The surface in question lies on the PRC barrel domain of RimM, the ribosome maturation factor, from Lactobacillus johnsonii. RimM helps the small ribosomal subunit mature. The middle of the patch is greasy: Leu23, Ile37, Phe48, Trp49, Ile50 and Pro51 sit on strands, with the acidic Glu30 among them. Around them run loops carrying Glu21, the stretch from Pro32 to Asn35, and the stretch from Leu71 to Leu75. A binder here must cover hydrophobic ground while answering scattered negative charges and exposed backbone.

Target sequence: EGSYYFKDILNCPVYDAETGEKLGVLENIETPGANDIWEIKPEKGKSFWIPNIESVVKKVDLANKRIEVTLLEGL

The binder is a nanobody, a single antibody domain that makes contact mainly through three loops, CDR1, CDR2 and CDR3. Residues in both chains are numbered sequentially along the sequences shown.

Starting binder sequence: QVQLAESGGGLVQPGGSLRLSCSASGGYFKVSPMGWYRQAPGKQRELVASITAGYREKTNYADSVKGRFTISRDNVEKRVYLEMNNLKPEDTAVYYCNAKFLDSQYWGQGTQVTVSS

At the outset, CDR1 supplies Tyr28, Lys30, Val31 and Pro33, CDR2 supplies Thr52, Ala53 and Tyr55, and CDR3 adds Leu102. The structures are models, and the effects are computational too: a structure prediction model's score for the interface, not an assay, decides which variant counts as better. The starting binder is the first working design, and a variant replaces it only if it is predicted to do better.

## Trial 1: Met34Leu

Met34 lies at the end of the binder's CDR1 and has no lasting contact with the target. Would the binder bind better or worse after Met34Leu?

Neither; the prediction is about the same, and the working design stays as it was. Leu34 also stays clear of the target. One hydrophobic side chain replaces another away from the interface, so a small effect is unsurprising.

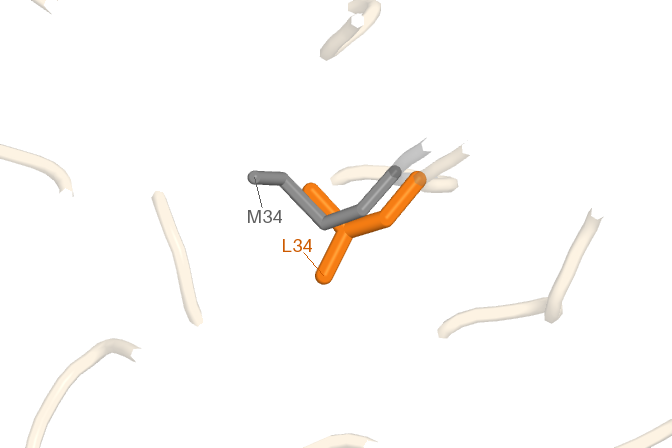
Close-up of Met34Leu, with the old side chain gray, the new one orange and the target's residues blue; no target residue is close enough to be drawn. Only one of the repeated predictions is pictured each time, with dashes for its possible hydrogen bonds; the text goes by what most predictions agree on, which may be fewer bonds.

## Trial 2: Met34Leu/Tyr55Arg/Lys100Arg

Met34Leu returns with two more substitutions. In CDR2, the binder's Tyr55 hydrogen-bonds to target Glu21 and lies against target Leu23, Phe48 and Leu71. In CDR3, Lys100 makes no lasting contact. Is this variant a tighter or a looser binder than the working design?

Tighter, by prediction, and it becomes the working design. Arg55 forms a salt bridge with target Glu21 and keeps Phe48 and Leu71, though it gives up Leu23. Arg100 only grazes target Leu75, and the binder's unchanged Phe101 now rests on target Pro51. Pairing opposite charges at Glu21 may help, but the three substitutions came together, so the gain can't be assigned to one.

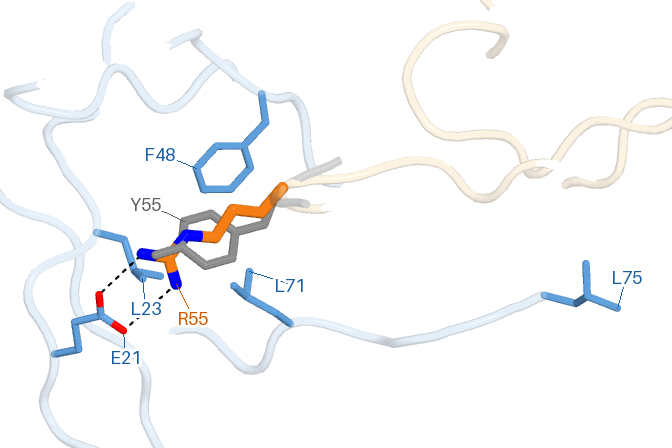
Close-up of Tyr55Arg, with target residues Glu21, Leu23, Phe48, Leu71 and Leu75.

## Trial 3: Thr52Leu/Phe101Gln

Thr52, in CDR2, sits against target Gly74; Phe101, in CDR3, covers target Pro51. If Thr52Leu/Phe101Gln went into the binder, would the complex be more or less stable?

Less stable, the model predicts, so the working design is kept. Leu52 still meets Gly74, but Gln101 has no lasting contact, and the binder's Arg55 loses its packing on target Leu71. A polar side chain is probably a poor stand-in for an aromatic one beside proline, though the pair doesn't show how much each substitution costs.

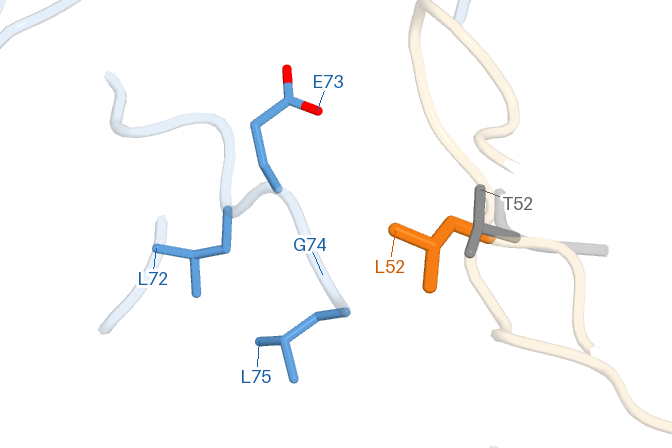
Close-up of Thr52Leu, with target residues Leu72, Glu73, Gly74 and Leu75.

## Trial 4: Lys30Gln/Ser50Asn

Lys30, in CDR1, forms a salt bridge with target Glu30 and lies along target Trp49. Ser50, in CDR2, has no lasting contact. Would the binder bind better or worse after Lys30Gln/Ser50Asn?

Better, according to the prediction, and the variant becomes the working design. Gln30 exchanges the salt bridge for a hydrogen bond to the same glutamate, keeps Trp49 and adds target Ile37. Asn50 remains out of contact. An uncharged side chain may settle more easily beside Ile37 and Trp49, but this trial alone can't separate the two substitutions.

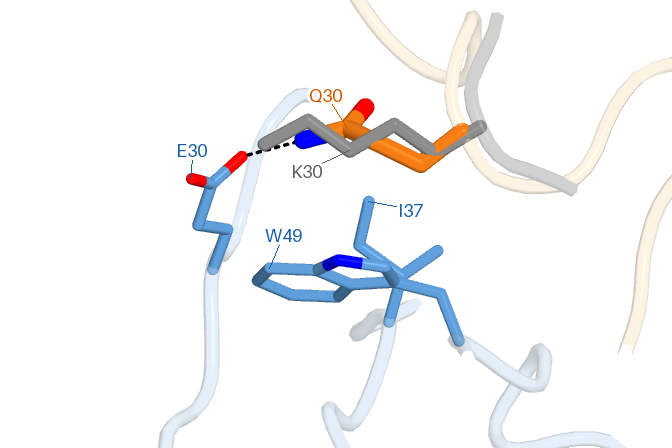
Close-up of Lys30Gln, with target residues Glu30, Ile37 and Trp49.

## Trial 5: Gln30Lys/Arg55Tyr/Arg100Lys

Three positions go back to their starting residues. Gln30 hydrogen-bonds to target Glu30 and touches Ile37 and Trp49; Arg55 holds target Glu21 and lies on Phe48 and Leu71; Arg100 makes no lasting contact. Relative to the working design, is the variant a tighter or a looser binder?

Looser, and by a wide margin in the prediction; the working design stands. Lys30 recovers its salt bridge with Glu30 but loses Ile37. Tyr55 regains Leu23 yet has only a hydrogen bond to Glu21, and Lys100 just grazes Leu75. The loss of the charge pair at Glu21 may contribute, though the trial doesn't divide the blame.

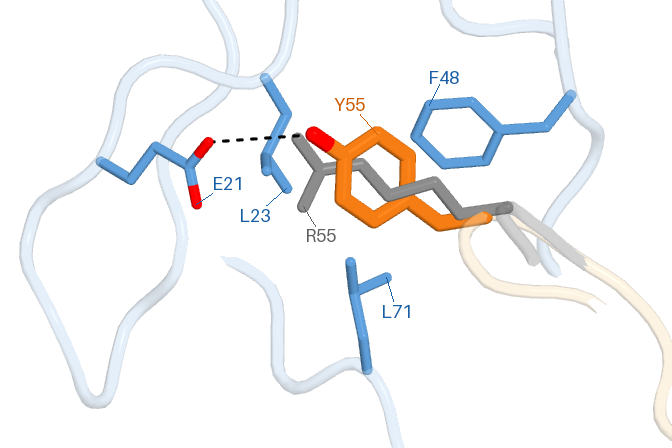
Close-up of Arg55Tyr, with target residues Glu21, Leu23, Phe48 and Leu71.

## Trial 6: Gln30Lys

Now position 30 changes alone. The binder's Gln30 hydrogen-bonds to target Glu30 and packs against Ile37 and Trp49. If it became lysine, would the complex be more or less stable?

Less stable, in the model's estimate, and the working design keeps its glutamine. Lys30 makes the salt bridge with Glu30 and still covers Trp49, but Ile37 is lost. The stronger-looking polar contact doesn't win here, perhaps because a charged side chain is less at ease next to hydrophobic neighbors. With nothing else altered, this preference belongs to position 30 itself.

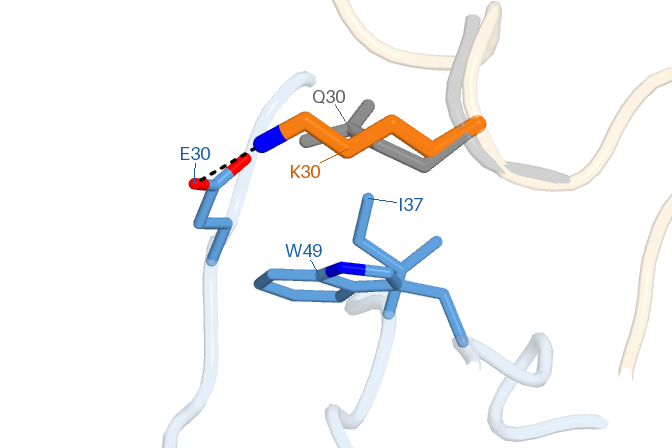
Close-up of Gln30Lys, with target residues Glu30, Ile37 and Trp49.

## Trial 7: Pro33Thr

Pro33, in the binder's CDR1, rests on target Leu75. Would the binder bind better or worse after Pro33Thr?

Better, by prediction, and Thr33 joins the working design. Its side chain hydrogen-bonds to the backbone of target Gly74, a contact that proline's side chain can't make. Elsewhere, the binder's framework residue Lys78 gains a salt bridge with target Glu30, while Tyr28 gives up its hydrogen bond to the backbone of Gly33. The new polar contact at Gly74 is a likely part of the gain.

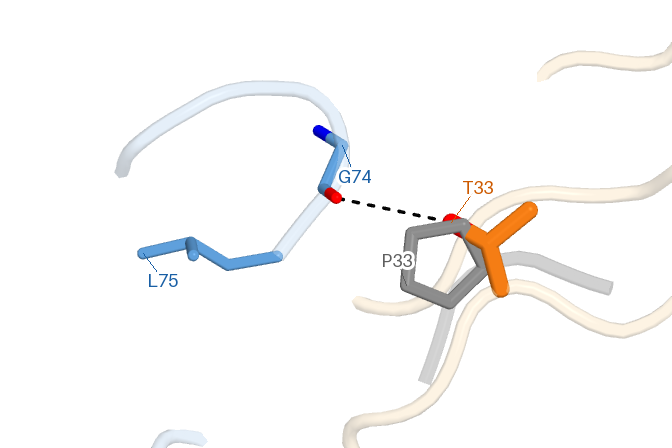
Close-up of Pro33Thr, with target residues Gly74 and Leu75.

## Trial 8: Tyr28Phe/Thr33Arg/Arg55Phe

In CDR1, Tyr28 packs against target Pro32, Asn35 and Ile37, and its side chain hydrogen-bonds to the backbone of Ala34 and Asn35. Thr33 bonds to the backbone of Gly74. In CDR2, Arg55 pairs with Glu21 and lies on Phe48 and Leu71. With all three substituted, is the variant a tighter or a looser binder?

Much looser, the prediction says, and the working design is unchanged. Phe28 still covers Pro32, Asn35 and Ile37 and adds Gly33, but its hydrogen bonds are gone. Arg33 merely brushes Gly74 and Leu75, and Phe55 keeps the greasy contacts without the salt bridge. Each substitution removes a polar contact, a plausible shared cause that can't be apportioned.

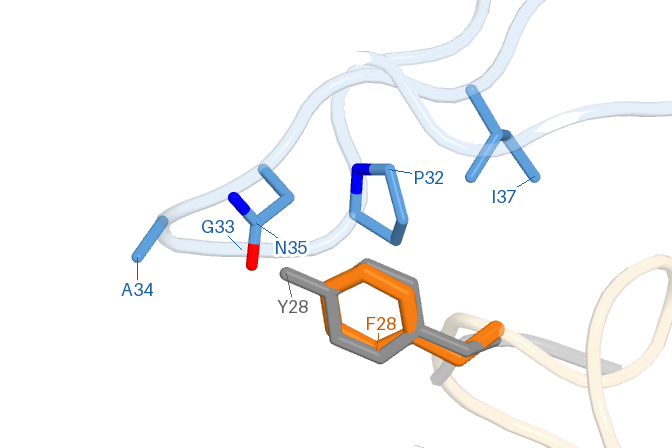
Close-up of Tyr28Phe, with target residues Pro32, Gly33, Ala34, Asn35 and Ile37.

## Trial 9: Val31Leu/Arg55Trp/Phe101Ser

Val31, in CDR1, nestles against target Ile37, Trp49, Ile50 and Pro51. Arg55 holds Glu21 and touches Phe48 and Leu71, and Phe101, in CDR3, covers Pro51. If all three were substituted, would the complex be more or less stable?

Far less stable, as modelled, so the working design carries on. Leu31 touches the same four residues as valine. Trp55 adds Leu23 but has no salt bridge, Ser101 loses Pro51, and the binder's Thr52 comes away from Gly74. The lost charge pair and the lost aromatic cover are both reasonable suspects.

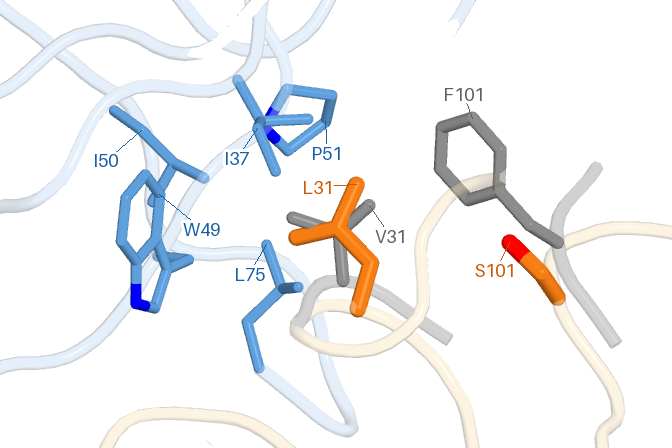
Close-up of Val31Leu and Phe101Ser, with target residues Ile37, Trp49, Ile50, Pro51 and Leu75.

## Trial 10: Tyr28Val/Val31Tyr/Leu102Tyr

Tyr28 packs on target Pro32, Asn35 and Ile37 and bonds to the backbone of Ala34 and Asn35. Val31 sits among Ile37, Trp49, Ile50 and Pro51. Leu102, in CDR3, lightly touches Asn35, Ile53 and Leu75. Would the binder bind better or worse after all three substitutions?

Far worse, by prediction, and the working design remains. The model can't place this variant reliably, so it offers no new contacts to interpret. Tyr31 is much bulkier than valine and may not fit, but the trial can't single it out.

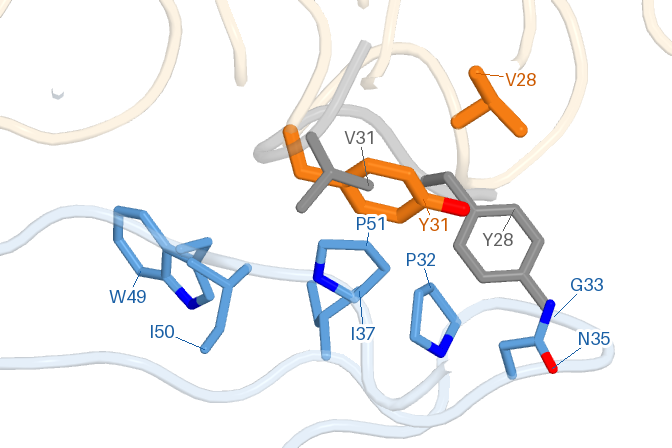
Close-up of Val31Tyr and Tyr28Val, with target residues Pro32, Gly33, Asn35, Ile37, Trp49, Ile50 and Pro51.

## Trial 11: Gly27Glu/Gly54Ser/Arg55Leu

Gly27, in CDR1, skims target Pro32. Gly54, in CDR2, skims Phe48 and Trp49, next to Arg55 with its salt bridge to Glu21 and its packing on Phe48 and Leu71. Relative to the working design, is the triple variant a tighter or a looser binder?

Looser by a large margin, the model predicts; nothing is carried forward. Glu27 makes fuller contact with Pro32, Ser54 shifts to light contact with Leu72 and Glu73, and Leu55 keeps Phe48 and Leu71. Both salt bridges, Arg55 to Glu21 and the binder's Lys78 to Glu30, disappear. Losing those charge pairs may matter most, but the substitutions aren't separated.

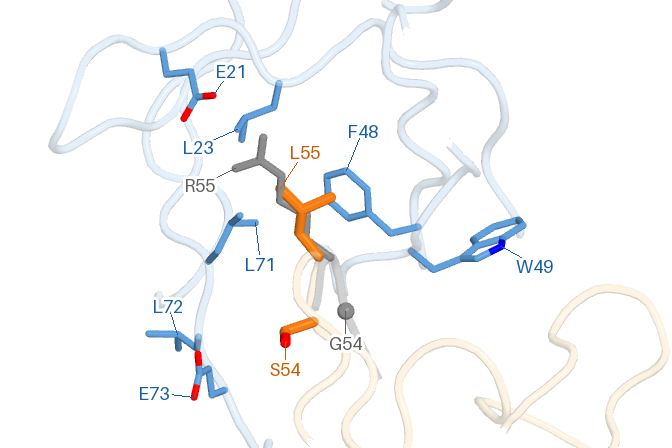
Close-up of Arg55Leu and Gly54Ser, with target residues Glu21, Leu23, Phe48, Trp49, Leu71, Leu72 and Glu73.

## Trial 12: Tyr28Val/Val31Phe

Two CDR1 neighbors change: Tyr28, with its packing on Pro32, Asn35 and Ile37 and its bonds to the backbone of Ala34 and Asn35, and Val31, set against Ile37, Trp49, Ile50 and Pro51. With both in the binder, would the complex be more or less stable?

Far less stable, in the prediction, and the working design holds. Again no trustworthy placement emerges, so the new contacts are unknown. Val28 is smaller and can't hydrogen-bond through its side chain, while Phe31 is larger than the residue it replaces; either could be to blame.

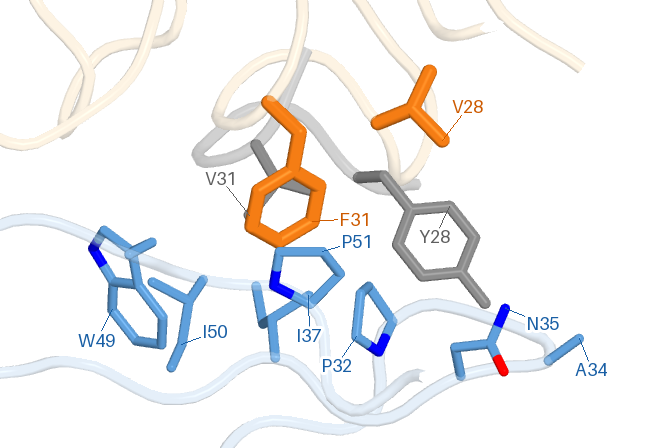
Close-up of Val31Phe and Tyr28Val, with target residues Pro32, Ala34, Asn35, Ile37, Trp49, Ile50 and Pro51.

## Trial 13: Tyr28Asp

Here Tyr28 changes alone, with the same contacts at stake: Pro32, Asn35, Ile37 and the backbone of Ala34 and Asn35. Would the binder bind better or worse after Tyr28Asp?

Much worse, the prediction suggests, and tyrosine stays in the working design. Asp28 makes only slight contact with Pro32, Gly33, Asn35 and Ile37, and the hydrogen bonds vanish. The binder's Phe101 gains target Leu75, which doesn't make up for it. A small, charged side chain probably can't replace a broad aromatic one here.

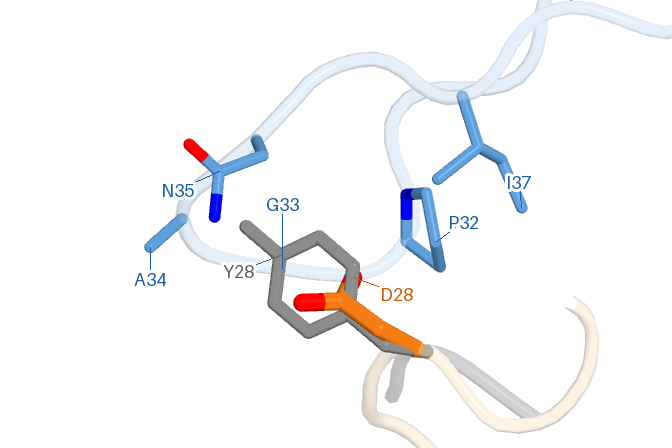
Close-up of Tyr28Asp, with target residues Pro32, Gly33, Ala34, Asn35 and Ile37.

## Trial 14: Gln30Lys/Gly54Leu/Arg55His

Gln30 bonds to Glu30 and packs on Ile37 and Trp49; Gly54 skims Phe48 and Trp49; Arg55 pairs with Glu21 and covers Phe48 and Leu71. Is the variant with all three substitutions a tighter or a looser binder?

Far looser, as predicted, so the working design is retained. The model gives no dependable pose, which leaves the contacts unreadable. Gln30Lys alone already lowers the prediction, but how much Leu54 and His55 add is unknown.

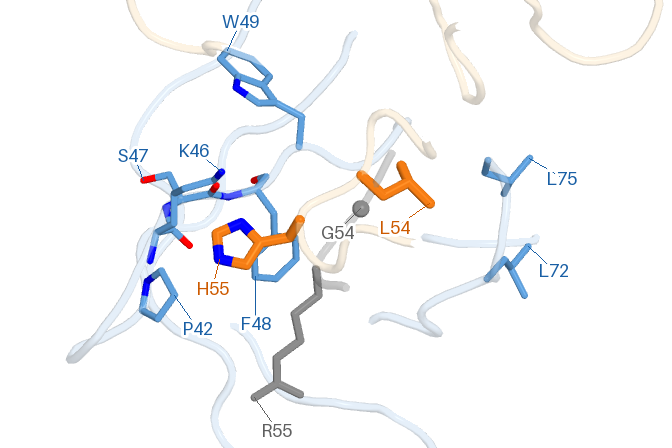
Close-up of Arg55His and Gly54Leu, the variant laid onto the earlier design's pose, with target residues Pro42, Lys46, Ser47, Phe48, Trp49, Leu72 and Leu75.

## Trial 15: Ala53Pro/Gly54Pro/Arg55Thr

Three neighbors in CDR2 change. Ala53 grazes target Leu75, Gly54 grazes Phe48 and Trp49, and Arg55 supplies the Glu21 salt bridge and covers Phe48 and Leu71. With these substitutions, would the complex be more or less stable?

Much less stable, according to the model, and the working design persists. Pro53 gains firmer contact with Gly74 and Leu75, but Pro54 touches nothing lastingly and Thr55 keeps only Phe48. Threonine is short and uncharged, so losing Glu21 is a natural suspect; two prolines may also stiffen the loop unhelpfully.

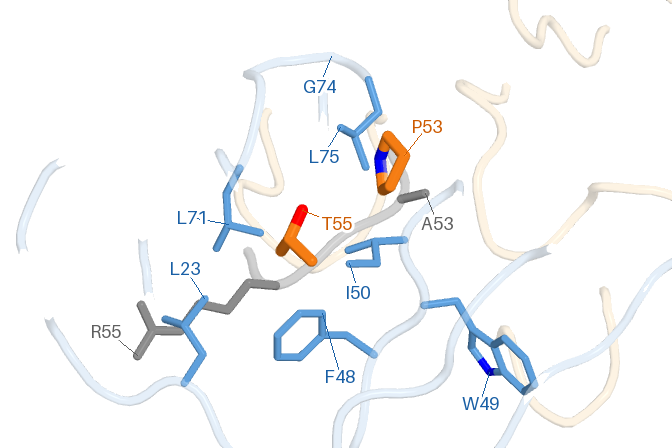
Close-up of Arg55Thr and Ala53Pro, with target residues Leu23, Phe48, Trp49, Ile50, Leu71, Gly74 and Leu75.

## Trial 16: Phe101Asp

Phe101, in the binder's CDR3, covers target Pro51. Would the binder bind better or worse after Phe101Asp?

Far worse, by prediction, and phenylalanine stays. The modelled pose is too uncertain to show what Asp101 does. Still, this is a lone substitution, so the drop belongs to position 101. A negative charge is an unlikely match for a proline in a greasy patch.

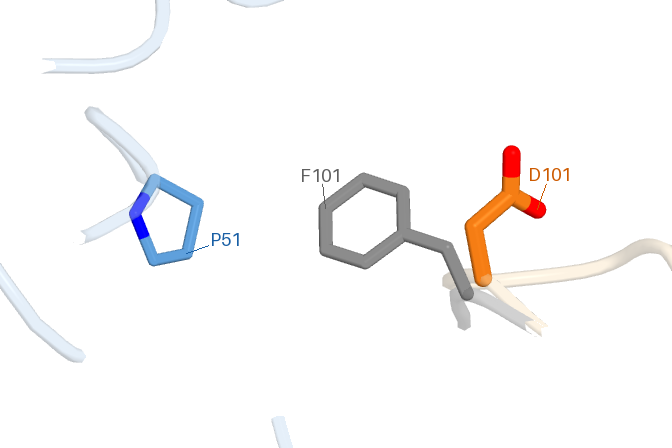
Close-up of Phe101Asp, the variant laid onto the earlier design's pose, with target residue Pro51.

## Trial 17: Val31Ile/Gly54Leu

Val31 fits against Ile37, Trp49, Ile50 and Pro51, while Gly54 lightly meets Phe48 and Trp49. Relative to the working design, is the Val31Ile/Gly54Leu variant a tighter or a looser binder?

Looser, and greatly so in the prediction; the working design continues. Ile31 keeps all four contacts. Leu54 packs on Gly74 and Leu75, and its backbone hydrogen-bonds to the backbone of Leu75. Meanwhile the binder's Lys58 loses its salt bridge with target Glu73. That loss may count, but the contacts don't fully explain so large a fall.

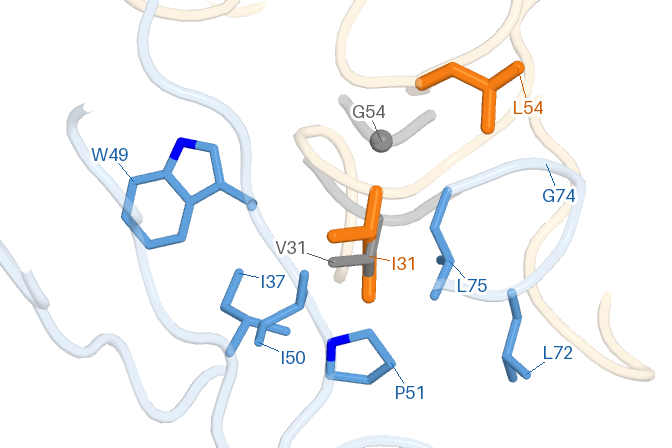
Close-up of Val31Ile and Gly54Leu, with target residues Ile37, Trp49, Ile50, Pro51, Leu72, Gly74 and Leu75.

## Trial 18: Val31Tyr

Val31 is now substituted on its own, where it touches Ile37, Trp49, Ile50 and Pro51. If tyrosine took its place, would the complex be more or less stable?

Far less stable, the model predicts, and valine is kept. No reliable pose is found, so the new contacts can't be described. The single change does show that tyrosine at 31 is enough to cause a large predicted loss, most simply because it is too big for the space valine fills.

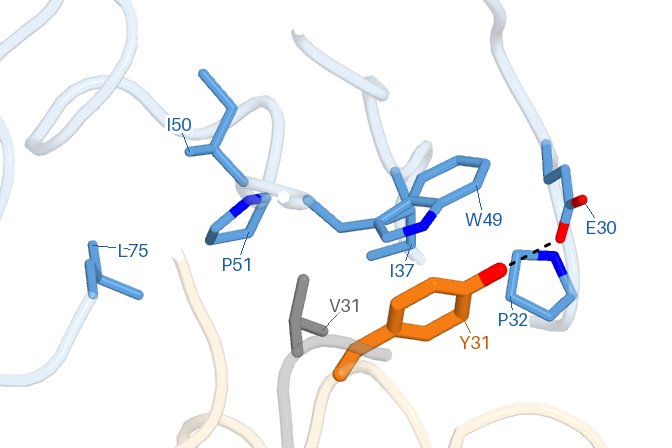
Close-up of Val31Tyr, with target residues Glu30, Pro32, Ile37, Trp49, Ile50, Pro51 and Leu75.

## Trial 19: Gly54Met

Gly54, in CDR2, has only light contact with target Phe48 and Trp49. Would the binder bind better or worse after Gly54Met?

Worse, apparently, in the prediction, and glycine remains. Met54 touches Ile50, Pro51, Leu71, Leu72 and Leu75, a far greasier set of contacts than glycine has. More contact doesn't mean a better prediction, and the contacts don't say why; a large side chain may simply crowd this spot.

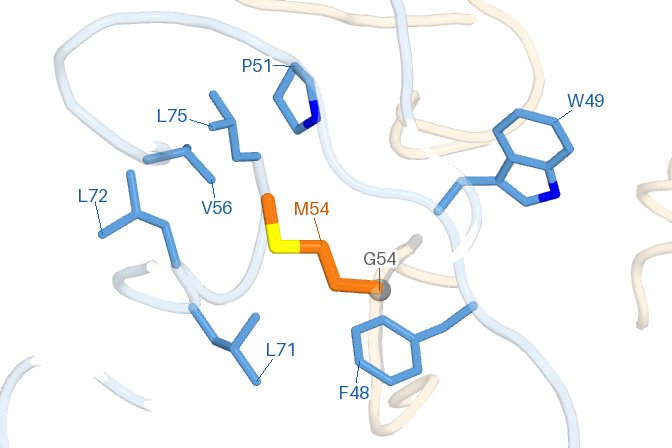
Close-up of Gly54Met, with target residues Phe48, Trp49, Pro51, Val56, Leu71, Leu72 and Leu75.

## What this target wants

The working design after the last trial is the best overall, and is predicted to be far better than the starting binder. It carries Lys30Gln, Pro33Thr, Met34Leu, Ser50Asn, Tyr55Arg and Lys100Arg.

Final binder sequence: QVQLAESGGGLVQPGGSLRLSCSASGGYFQVSTLGWYRQAPGKQRELVANITAGRREKTNYADSVKGRFTISRDNVEKRVYLEMNNLKPEDTAVYYCNARFLDSQYWGQGTQVTVSS

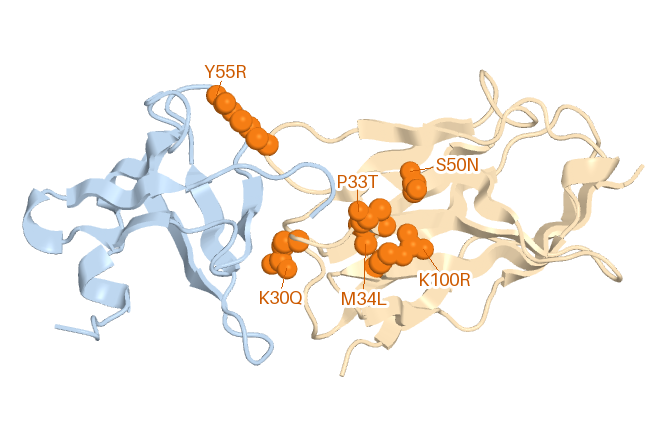
The whole final complex, target pale blue and binder pale orange, with the side chains that differ from the start as orange spheres.

The predictions favor a compact hydrophobic residue at binder position 31, against Ile37, Trp49, Ile50 and Pro51. Valine serves best; tyrosine alone is very costly, and leucine, isoleucine and phenylalanine fell short only in company. Position 28 favors tyrosine, which combines an aromatic face with hydrogen bonds to the target's backbone. Aspartate alone fails there by a wide margin, while phenylalanine and valine were tried only alongside other changes.

Position 30 favors glutamine over lysine, a preference seen in isolation, even though lysine makes a salt bridge with Glu30. Position 33 favors threonine over proline, with its hydrogen bond to the backbone of Gly74; arginine there was tested only in a group. Position 101 favors phenylalanine over Pro51: aspartate alone is much worse, and glutamine and serine appeared only in losing combinations.

At position 55, a long, positively charged side chain looks best, reaching Glu21 while lying on Phe48 and Leu71. Every alternative tried after arginine arrived did worse, but always with other substitutions, so this lesson is well supported rather than proven. Lys58 and Lys78, paired with Glu73 and Glu30 in the final model, look worth keeping, though neither was tested directly.

What to avoid, on these predictions, is bulk at position 31, negative charge at 28 or 101, and a large side chain at 54, where methionine alone does worse despite its added contacts. The wider lesson is to match each side chain to its surroundings, not to count contacts.